User: How does a binder grip a surface that mixes acidic and basic side chains with hydrophobic patches and exposed backbone? My target is an acetyltransferase from Bacillus badius.

Target sequence: MKEIAIIGGGGHSKVIQDIIQAGEQYKPVALLDDKYEALQQKGEFIFAPISDAVKLIEREVEFVVAVGNNRVRKRLAEKLAAERARFAVLIHPAAVISPSAVIEAGTVVMPGAVIQADTVIGRHAIINTAAVVEHDNRIEDFVHISPRAVLTGNVEAAEGAHIGAGAVVIPGKKIGPWSVVGAGSAVISDIPKEVTAAGTPARIIQPAQEGVRSKA

Starting minibinder: GPRRIRNDETDEEYEARKAAWREARGGPAQELADDIASAIRLGIYEAQQALKDKPLKIRKAFVKAMRKALKKLRKKLPKVNYDSIEFYLEGVLD

Backbone model:
Amino acid sequence: MKEIAIIGGGGHSKVIQDIIQAGEQYKPVALLDDKYEALQQKGEFIFAPISDAVKLIEREVEFVVAVGNNRVRKRLAEKLAAERARFAVLIHPAAVISPSAVIEAGTVVMPGAVIQADTVIGRHAIINTAAVVEHDNRIEDFVHISPRAVLTGNVEAAEGAHIGAGAVVIPGKKIGPWSVVGAGSAVISDIPKEVTAAGTPARIIQPAQEGVRSKA
Amino acid sequence: GPRRIRNDETDEEYEARKAAWREARGGPAQELADDIASAIRLGIYEAQQALKDKPLKIRKAFVKAMRKALKKLRKKLPKVNYDSIEFYLEGVLD
Repeated sequence: MKEIAIIGGGGHSKVIQDIIQAGEQYKPVALLDDKYEALQQKGEFIFAPISDAVKLIEREVEFVVAVGNNRVRKRLAEKLAAERARFAVLIHPAAVISPSAVIEAGTVVMPGAVIQADTVIGRHAIINTAAVVEHDNRIEDFVHISPRAVLTGNVEAAEGAHIGAGAVVIPGKKIGPWSVVGAGSAVISDIPKEVTAAGTPARIIQPAQEGVRSKA
Repeated sequence: GPRRIRNDETDEEYEARKAAWREARGGPAQELADDIASAIRLGIYEAQQALKDKPLKIRKAFVKAMRKALKKLRKKLPKVNYDSIEFYLEGVLD
């Protein structure tokens, strides 16, 4: 089995640890979180601050960034990649994935998720519990598809988008980068970048970073 | 064969596959059209906020002027998704 180090010790990390345990591909060897002041070894397992990740990179350990927040996950992933870290792909045995789907490094697929034909999932995405990603989707890097969200055919979710729990996106729609689709929403038109949209039908309810735009 | 890519490709290889996908979806010209559409939708949202307390007659005048401008733009920039923009214009009248 390959060795894996887990970045982040929060609630999302607990779910990722369960996937690792359910699978037969990885042996967990470290939990890295800045709540730890120094490296502590308990048997064969390491608890350490995130800065100690470089010591594990030299061991050919693979990493998973077990942080739910998309921007934080991107920041951590990019720091580790700059040190030449390798990233795992974690797929729960109860996920159903088309043989023609492509899943990039660092992505985690939760139990009950369905990924259909010719869909491409980018790096460090979260395809959460029982989410449905239909055919010919493009899910870019750092996207989070929340539990029981349904993306129908030919949907594009741009970098860092967050599709809320139970949301539905009709065919062919594009969700802009770093936008949030509110839980339970029905997306029937494209969503611009860096906004929050919600409702049935989903409409913009908040532009991103309102303080940044207060003087424009 | 494997149905997924693991962490055994270089960043250069990954960027090449992303570029190939981008080209298959219409390339830089389609990306620019998508950015333009996004900017227009955001501008309409901002107009909606500025006009929300105005009489319906004023809001209809804005929408009519914008539809006229978009008709001209469609001739020059046919790759832009004008149906998506129309959804946002309808919101100004709500």

Reply: It has to cover nonpolar surface while giving polar groups partners to replace the water they lose. All structures and binding outcomes here are computed, and none is measured.

User: Taking the start as the incumbent, the design to beat, does Y45A improve binding, or is it a liability?

Reply: It's predicted to be a severe liability. Binder Tyr45, in helix 2, rests against target Ile204 and Pro207. With alanine, the mutant has no reliable placement, suggesting that a methyl group cannot cover this nonpolar patch.

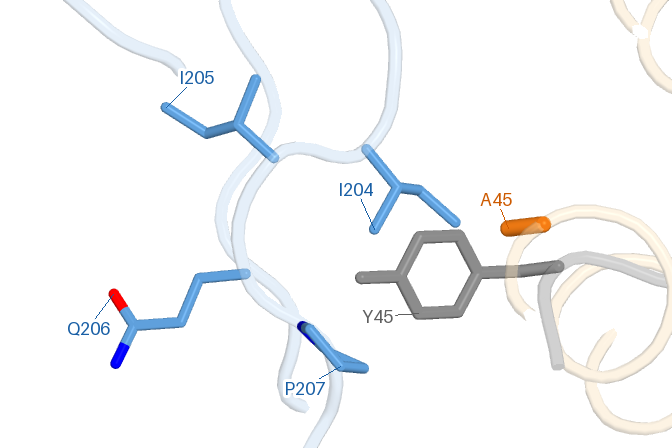
Y45A near target Ile204 and Pro207, with the old side chain gray, the new one orange and target residues blue. Here and below, any dashes link polar atoms that lie close in one sampled model; the text counts only contacts that most of the models share.

User: What would you expect Y14W to do to binding strength?

Reply: I'd expect it to weaken binding. Binder Tyr14, in helix 1, lies against target Glu104, Arg123 and Asp141, hydrogen bonding to Asp141. Tryptophan keeps all this and adds target Gly122, although binder Tyr88 leaves target Pro192. The local contacts don't explain the decline.

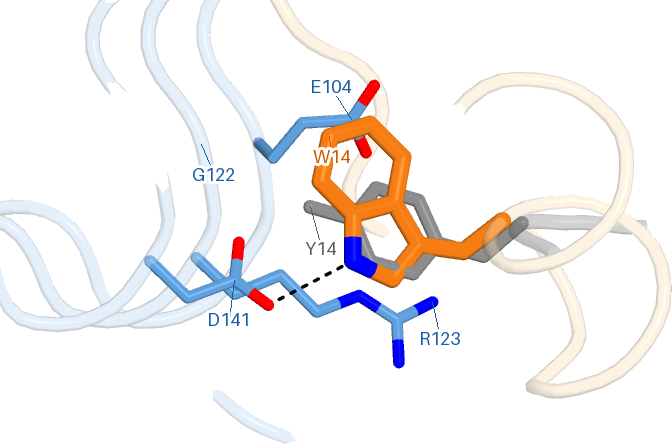
Y14W beside target Glu104, Gly122, Arg123 and Asp141.

User: How does the L42E mutant fare against the incumbent?

Reply: It fares far worse in the prediction. Binder Leu42, in helix 2, contacts target Pro192, whereas glutamate leaves the docking uncertain. Pressing a carboxylate against a nonpolar ring probably costs hydration with little return.

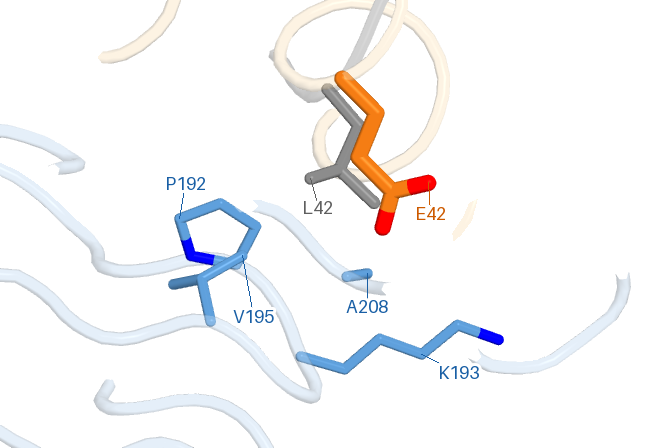
L42E near target Pro192, Lys193 and Val195.

User: Does Y14R show enhanced affinity?

Reply: No, predicted affinity is comparable, so tyrosine stays. Arginine replaces the ring's contacts with salt bridges to target Glu104 and Asp141. However, it lies against the target's positive Arg123, and binder Lys18 loses its own bridge to Asp141, so gains and losses may cancel.

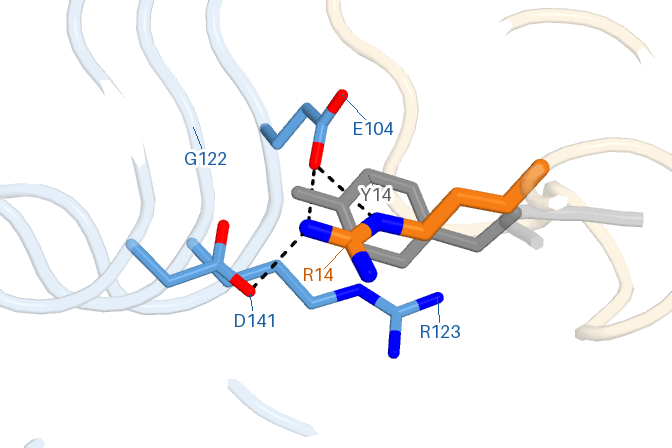
Y14R among target Glu104, Arg123 and Asp141.

User: Is N81A worth synthesizing for tighter binding?

Reply: No, it's predicted to bind worse. Asn81, in a binder loop, hydrogen bonds to target Asp190, while alanine finds no lasting partner. The binder shifts and loses salt bridges to target Glu156 and Lys174, suggesting that this hydrogen bond helps position it.

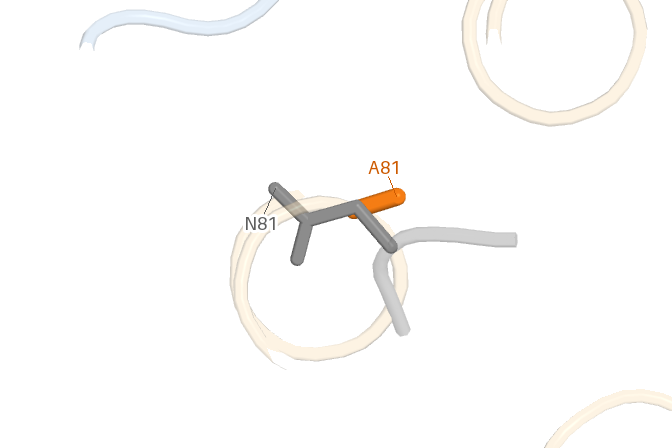
N81A, with the old binder overlaid on the new pose and no target residue close enough to draw.

User: Does W21K help binding or hurt it?

Reply: It's predicted to hurt. Binder Trp21, in helix 1, spreads across target Arg138 and Glu156. Lysine only grazes target Val120, and binder Arg25 loses its bridge to Glu156. A broad ring probably covers these charged residues' carbon stems better than a flexible chain.

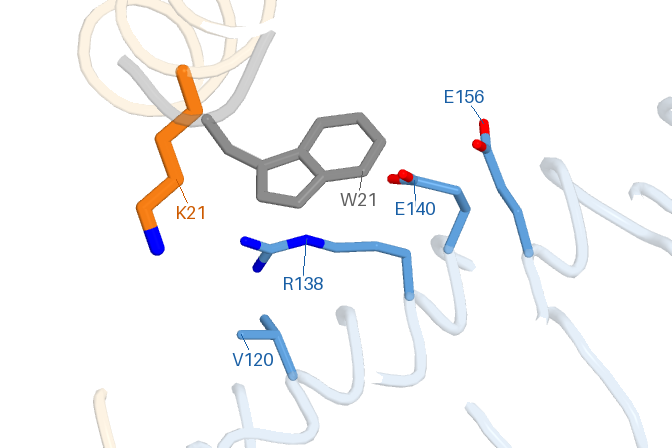
W21K near target Val120, Arg138 and Glu156.

User: What should R4T do to binding strength?

Reply: It's predicted to strengthen it, and this mutant becomes the incumbent. Arg4, in the binder's N-terminal loop, merely brushes target Ala101, Val102 and Ile103. Thr4 forms backbone-to-backbone hydrogen bonds with Ala101 and Ile103, perhaps because its branched side chain favors an extended conformation.

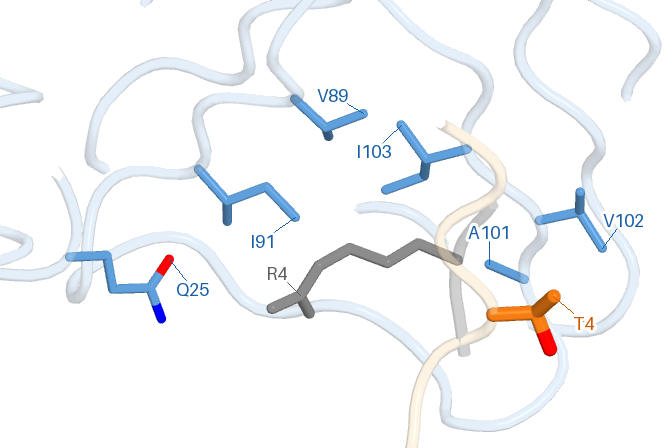
R4T alongside target Ala101, Val102 and Ile103.

User: How does E9K compare with this incumbent?

Reply: It's predicted to fare about equally and isn't kept. Binder loop residue Glu9 sits near the like-charged target Glu104, while lysine makes no persistent contact. Any relief from repulsion may be offset by the loss of binder Thr4's backbone bonds.

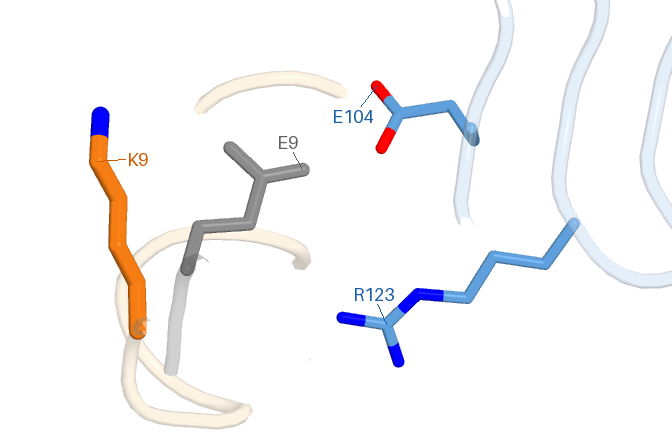
E9K near target Glu104 and Arg123.

User: Does K18L enhance affinity?

Reply: No, predicted affinity is greatly diminished. Binder Lys18, in helix 1, forms a salt bridge with target Asp141, and the leucine mutant has no dependable bound arrangement. Y14R tolerates losing this bridge but supplies its own, so Asp141 seems to need a positive partner.

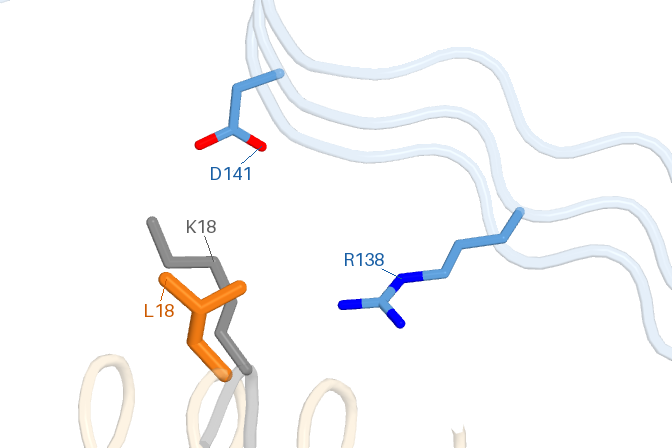
K18L near target Arg138 and Asp141.

User: Is Y14Q worth making for a tighter grip?

Reply: No, it's expected to bind far worse. Glutamine hydrogen bonds to target Glu104 and Arg123 but gives up tyrosine's contact with Asp141, and the binder's N-terminal loop loses contacts too. Polarity alone apparently cannot replace the ring's reach and surface.

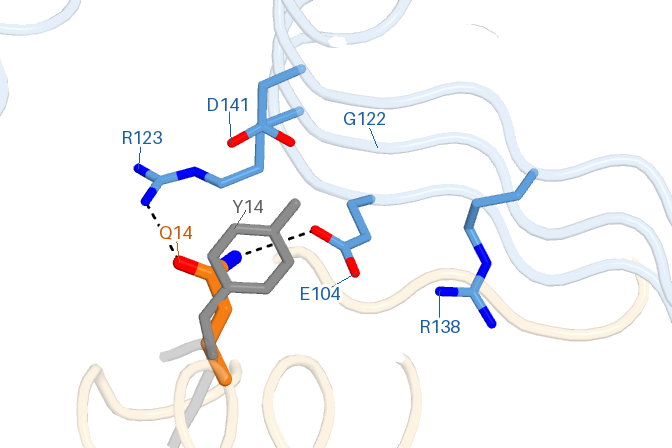
Y14Q among target Glu104, Arg123 and Asp141.

User: Is E31D an improvement or a liability?

Reply: It's a predicted improvement and joins R4T in the incumbent. Neither acid at this helix 2 position touches the target steadily. Elsewhere, binder Asn7 gains a hydrogen bond to the backbone of target Phe87, while backbone bonds to target Ala101 and Ala105 disappear. These mixed changes leave the benefit unexplained.

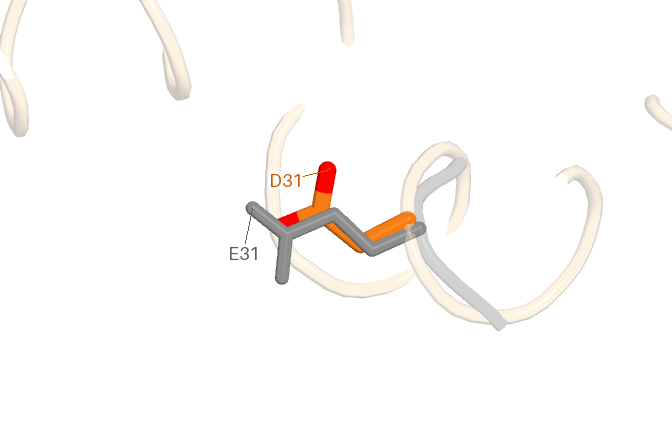
E31D, with no target residue close enough to draw.

User: What effect would you expect from N81E?

Reply: I'd expect much weaker binding. Glutamate trades the hydrogen bond to target Asp190 for contact with Pro192, and binder Ser38 loses its bond to the backbone of target Lys193. As with alanine, the missing Asp190 bond probably matters, and repulsion between the acids may add to the cost.

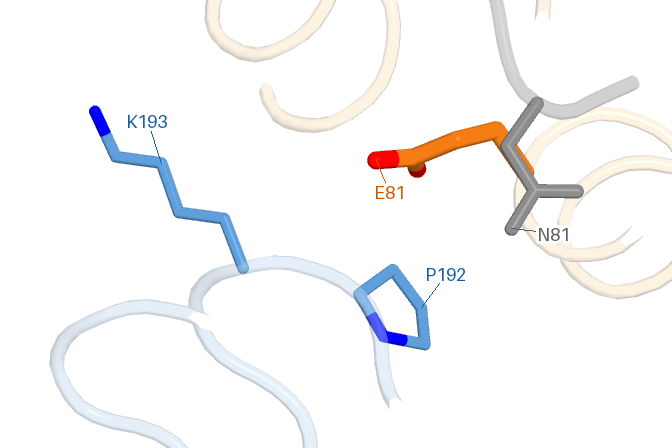
N81E near target Pro192 and Lys193, with the old binder overlaid on the new pose.

User: How does I5D fare?

Reply: Worse, by prediction. Binder Ile5, in the N-terminal loop, nestles against target Val89 and Ile91. Aspartate holds no contact, and the loop rearranges, losing its backbone bonds to target Ile103 while gaining one to Ala101. A charge likely suits this greasy patch poorly.

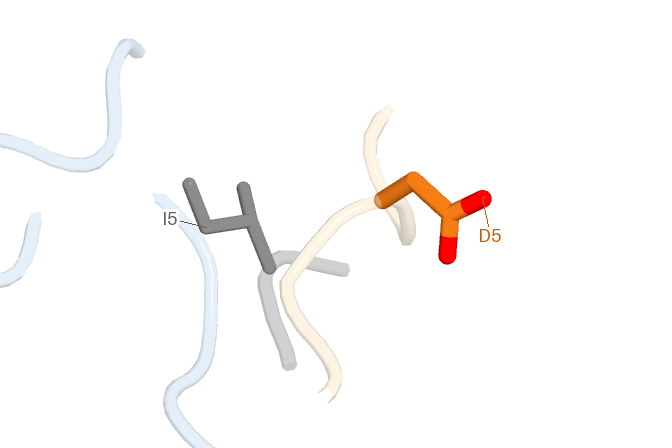
I5D, with the old binder overlaid on the new pose and no target residue close enough to draw.

User: Does R6D raise affinity over the incumbent?

Reply: No, computed affinity falls sharply. Binder Arg6, in the same loop, leans on target Val102 and pairs with the backbone of Ile103. Aspartate does neither, and binder Thr4 and Ile5 lose their previous partners. The short acid may pack poorly and be repelled by nearby target Glu104.

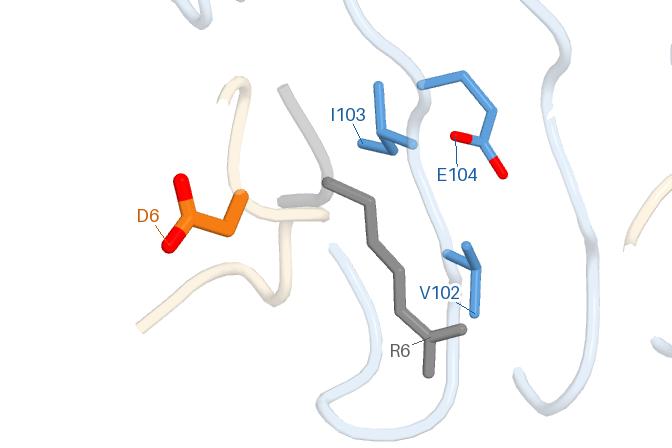
R6D beside target Val102, Ile103 and Glu104.

User: Would R41M be worth synthesizing?

Reply: Yes, it's predicted to bind better and is added to the incumbent. Binder Arg41, in helix 2, touches target Asp190 without a salt bridge, whereas methionine settles against Pro192, plausibly a better nonpolar match. Binder Asp35 also gains a bridge to target Lys193, and binder Phe87 a backbone hydrogen bond to target Arg203.

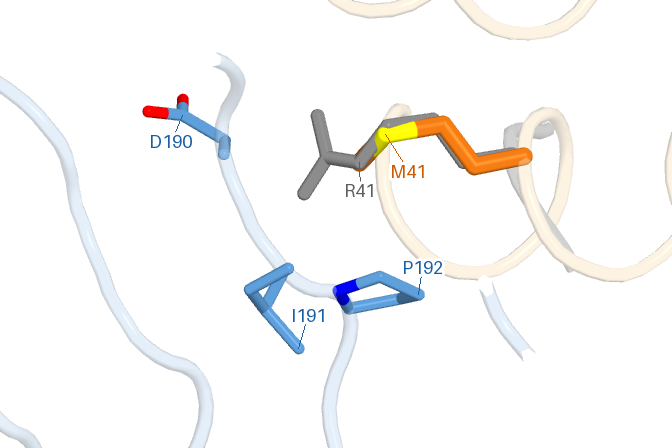
R41M beside target Asp190, Ile191 and Pro192.

User: Does Y14L improve binding or impair it?

Reply: It impairs modelled binding. Leucine still touches target Arg123 but lacks tyrosine's hydrogen bonds to that residue's backbone and to Asp141. Binder Asp11 also loses its bridge to Arg123. Hydrophobic contact alone seems insufficient here.

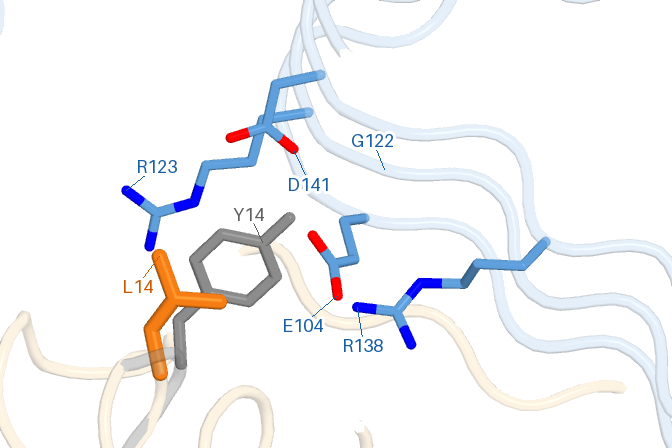
Y14L near target Glu104, Arg123 and Asp141.

User: What would Y14F do to binding, if anything?

Reply: It's expected to weaken it. Phenylalanine keeps the ring against target Glu104 and Arg123 but loses both hydrogen bonds. Since this substitution removes only the hydroxyl, that group probably supplies part of tyrosine's advantage.

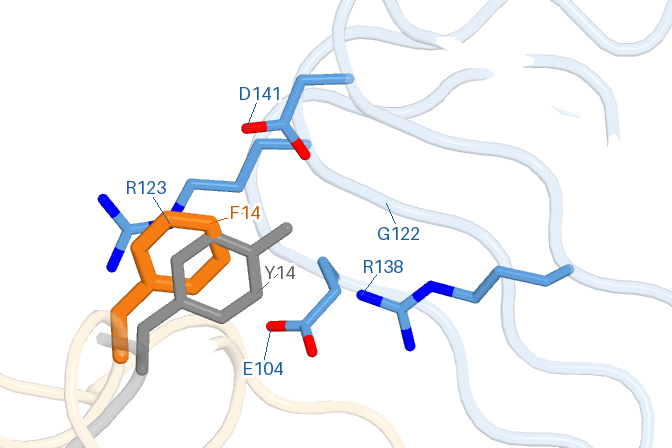
Y14F near target Glu104, Arg123 and Asp141.

User: How does D94E fare against the incumbent?

Reply: About equally in the prediction, so Asp94 stays. Either acid at the binder's C-terminus forms a salt bridge with target Arg203, suggesting that the extra length matters little.

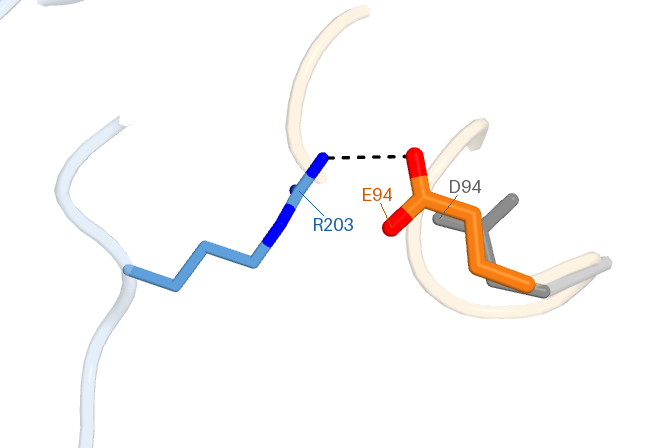
D94E beside target Arg203.

User: Which design comes out best overall?

Reply: R4T/E31D/R41M, which is predicted to bind far better than the start and has a confidently modelled interface.

Its sequence is: GPRTIRNDETDEEYEARKAAWREARGGPAQDLADDIASAIMLGIYEAQQALKDKPLKIRKAFVKAMRKALKKLRKKLPKVNYDSIEFYLEGVLD

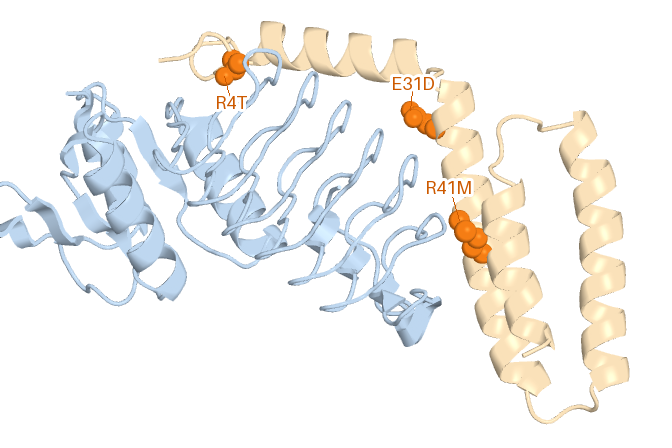
The final complex, with the target pale blue, the binder pale orange and the R4T/E31D/R41M side chains as orange spheres.

User: What does this target want from a binder?

Reply: The predictions favor three areas of contact. In the binder's N-terminal loop, they favor Thr4 and Arg6 pairing with the backbone of target Ile103, and hydrophobic Ile5 covering target Val89 and Ile91.

In helix 1, they favor a ring with a hydroxyl at Tyr14, though arginine does comparably, along with positive Lys18 for target Asp141 and broad Trp21 over target Arg138 and Glu156.

Farther along the binder, they favor nonpolar surface at Met41, Leu42 and Tyr45 against target Pro192, Ile204 and Pro207, neutral Asn81 bonding to target Asp190, and either acid at position 94 for target Arg203. Binder Asp31 is also preferred, for unclear reasons.

They disfavor acids at binder positions 5, 6, 42 and 81, losing the rings at 21 and 45, and removing the polar groups at 14, 18 and 81.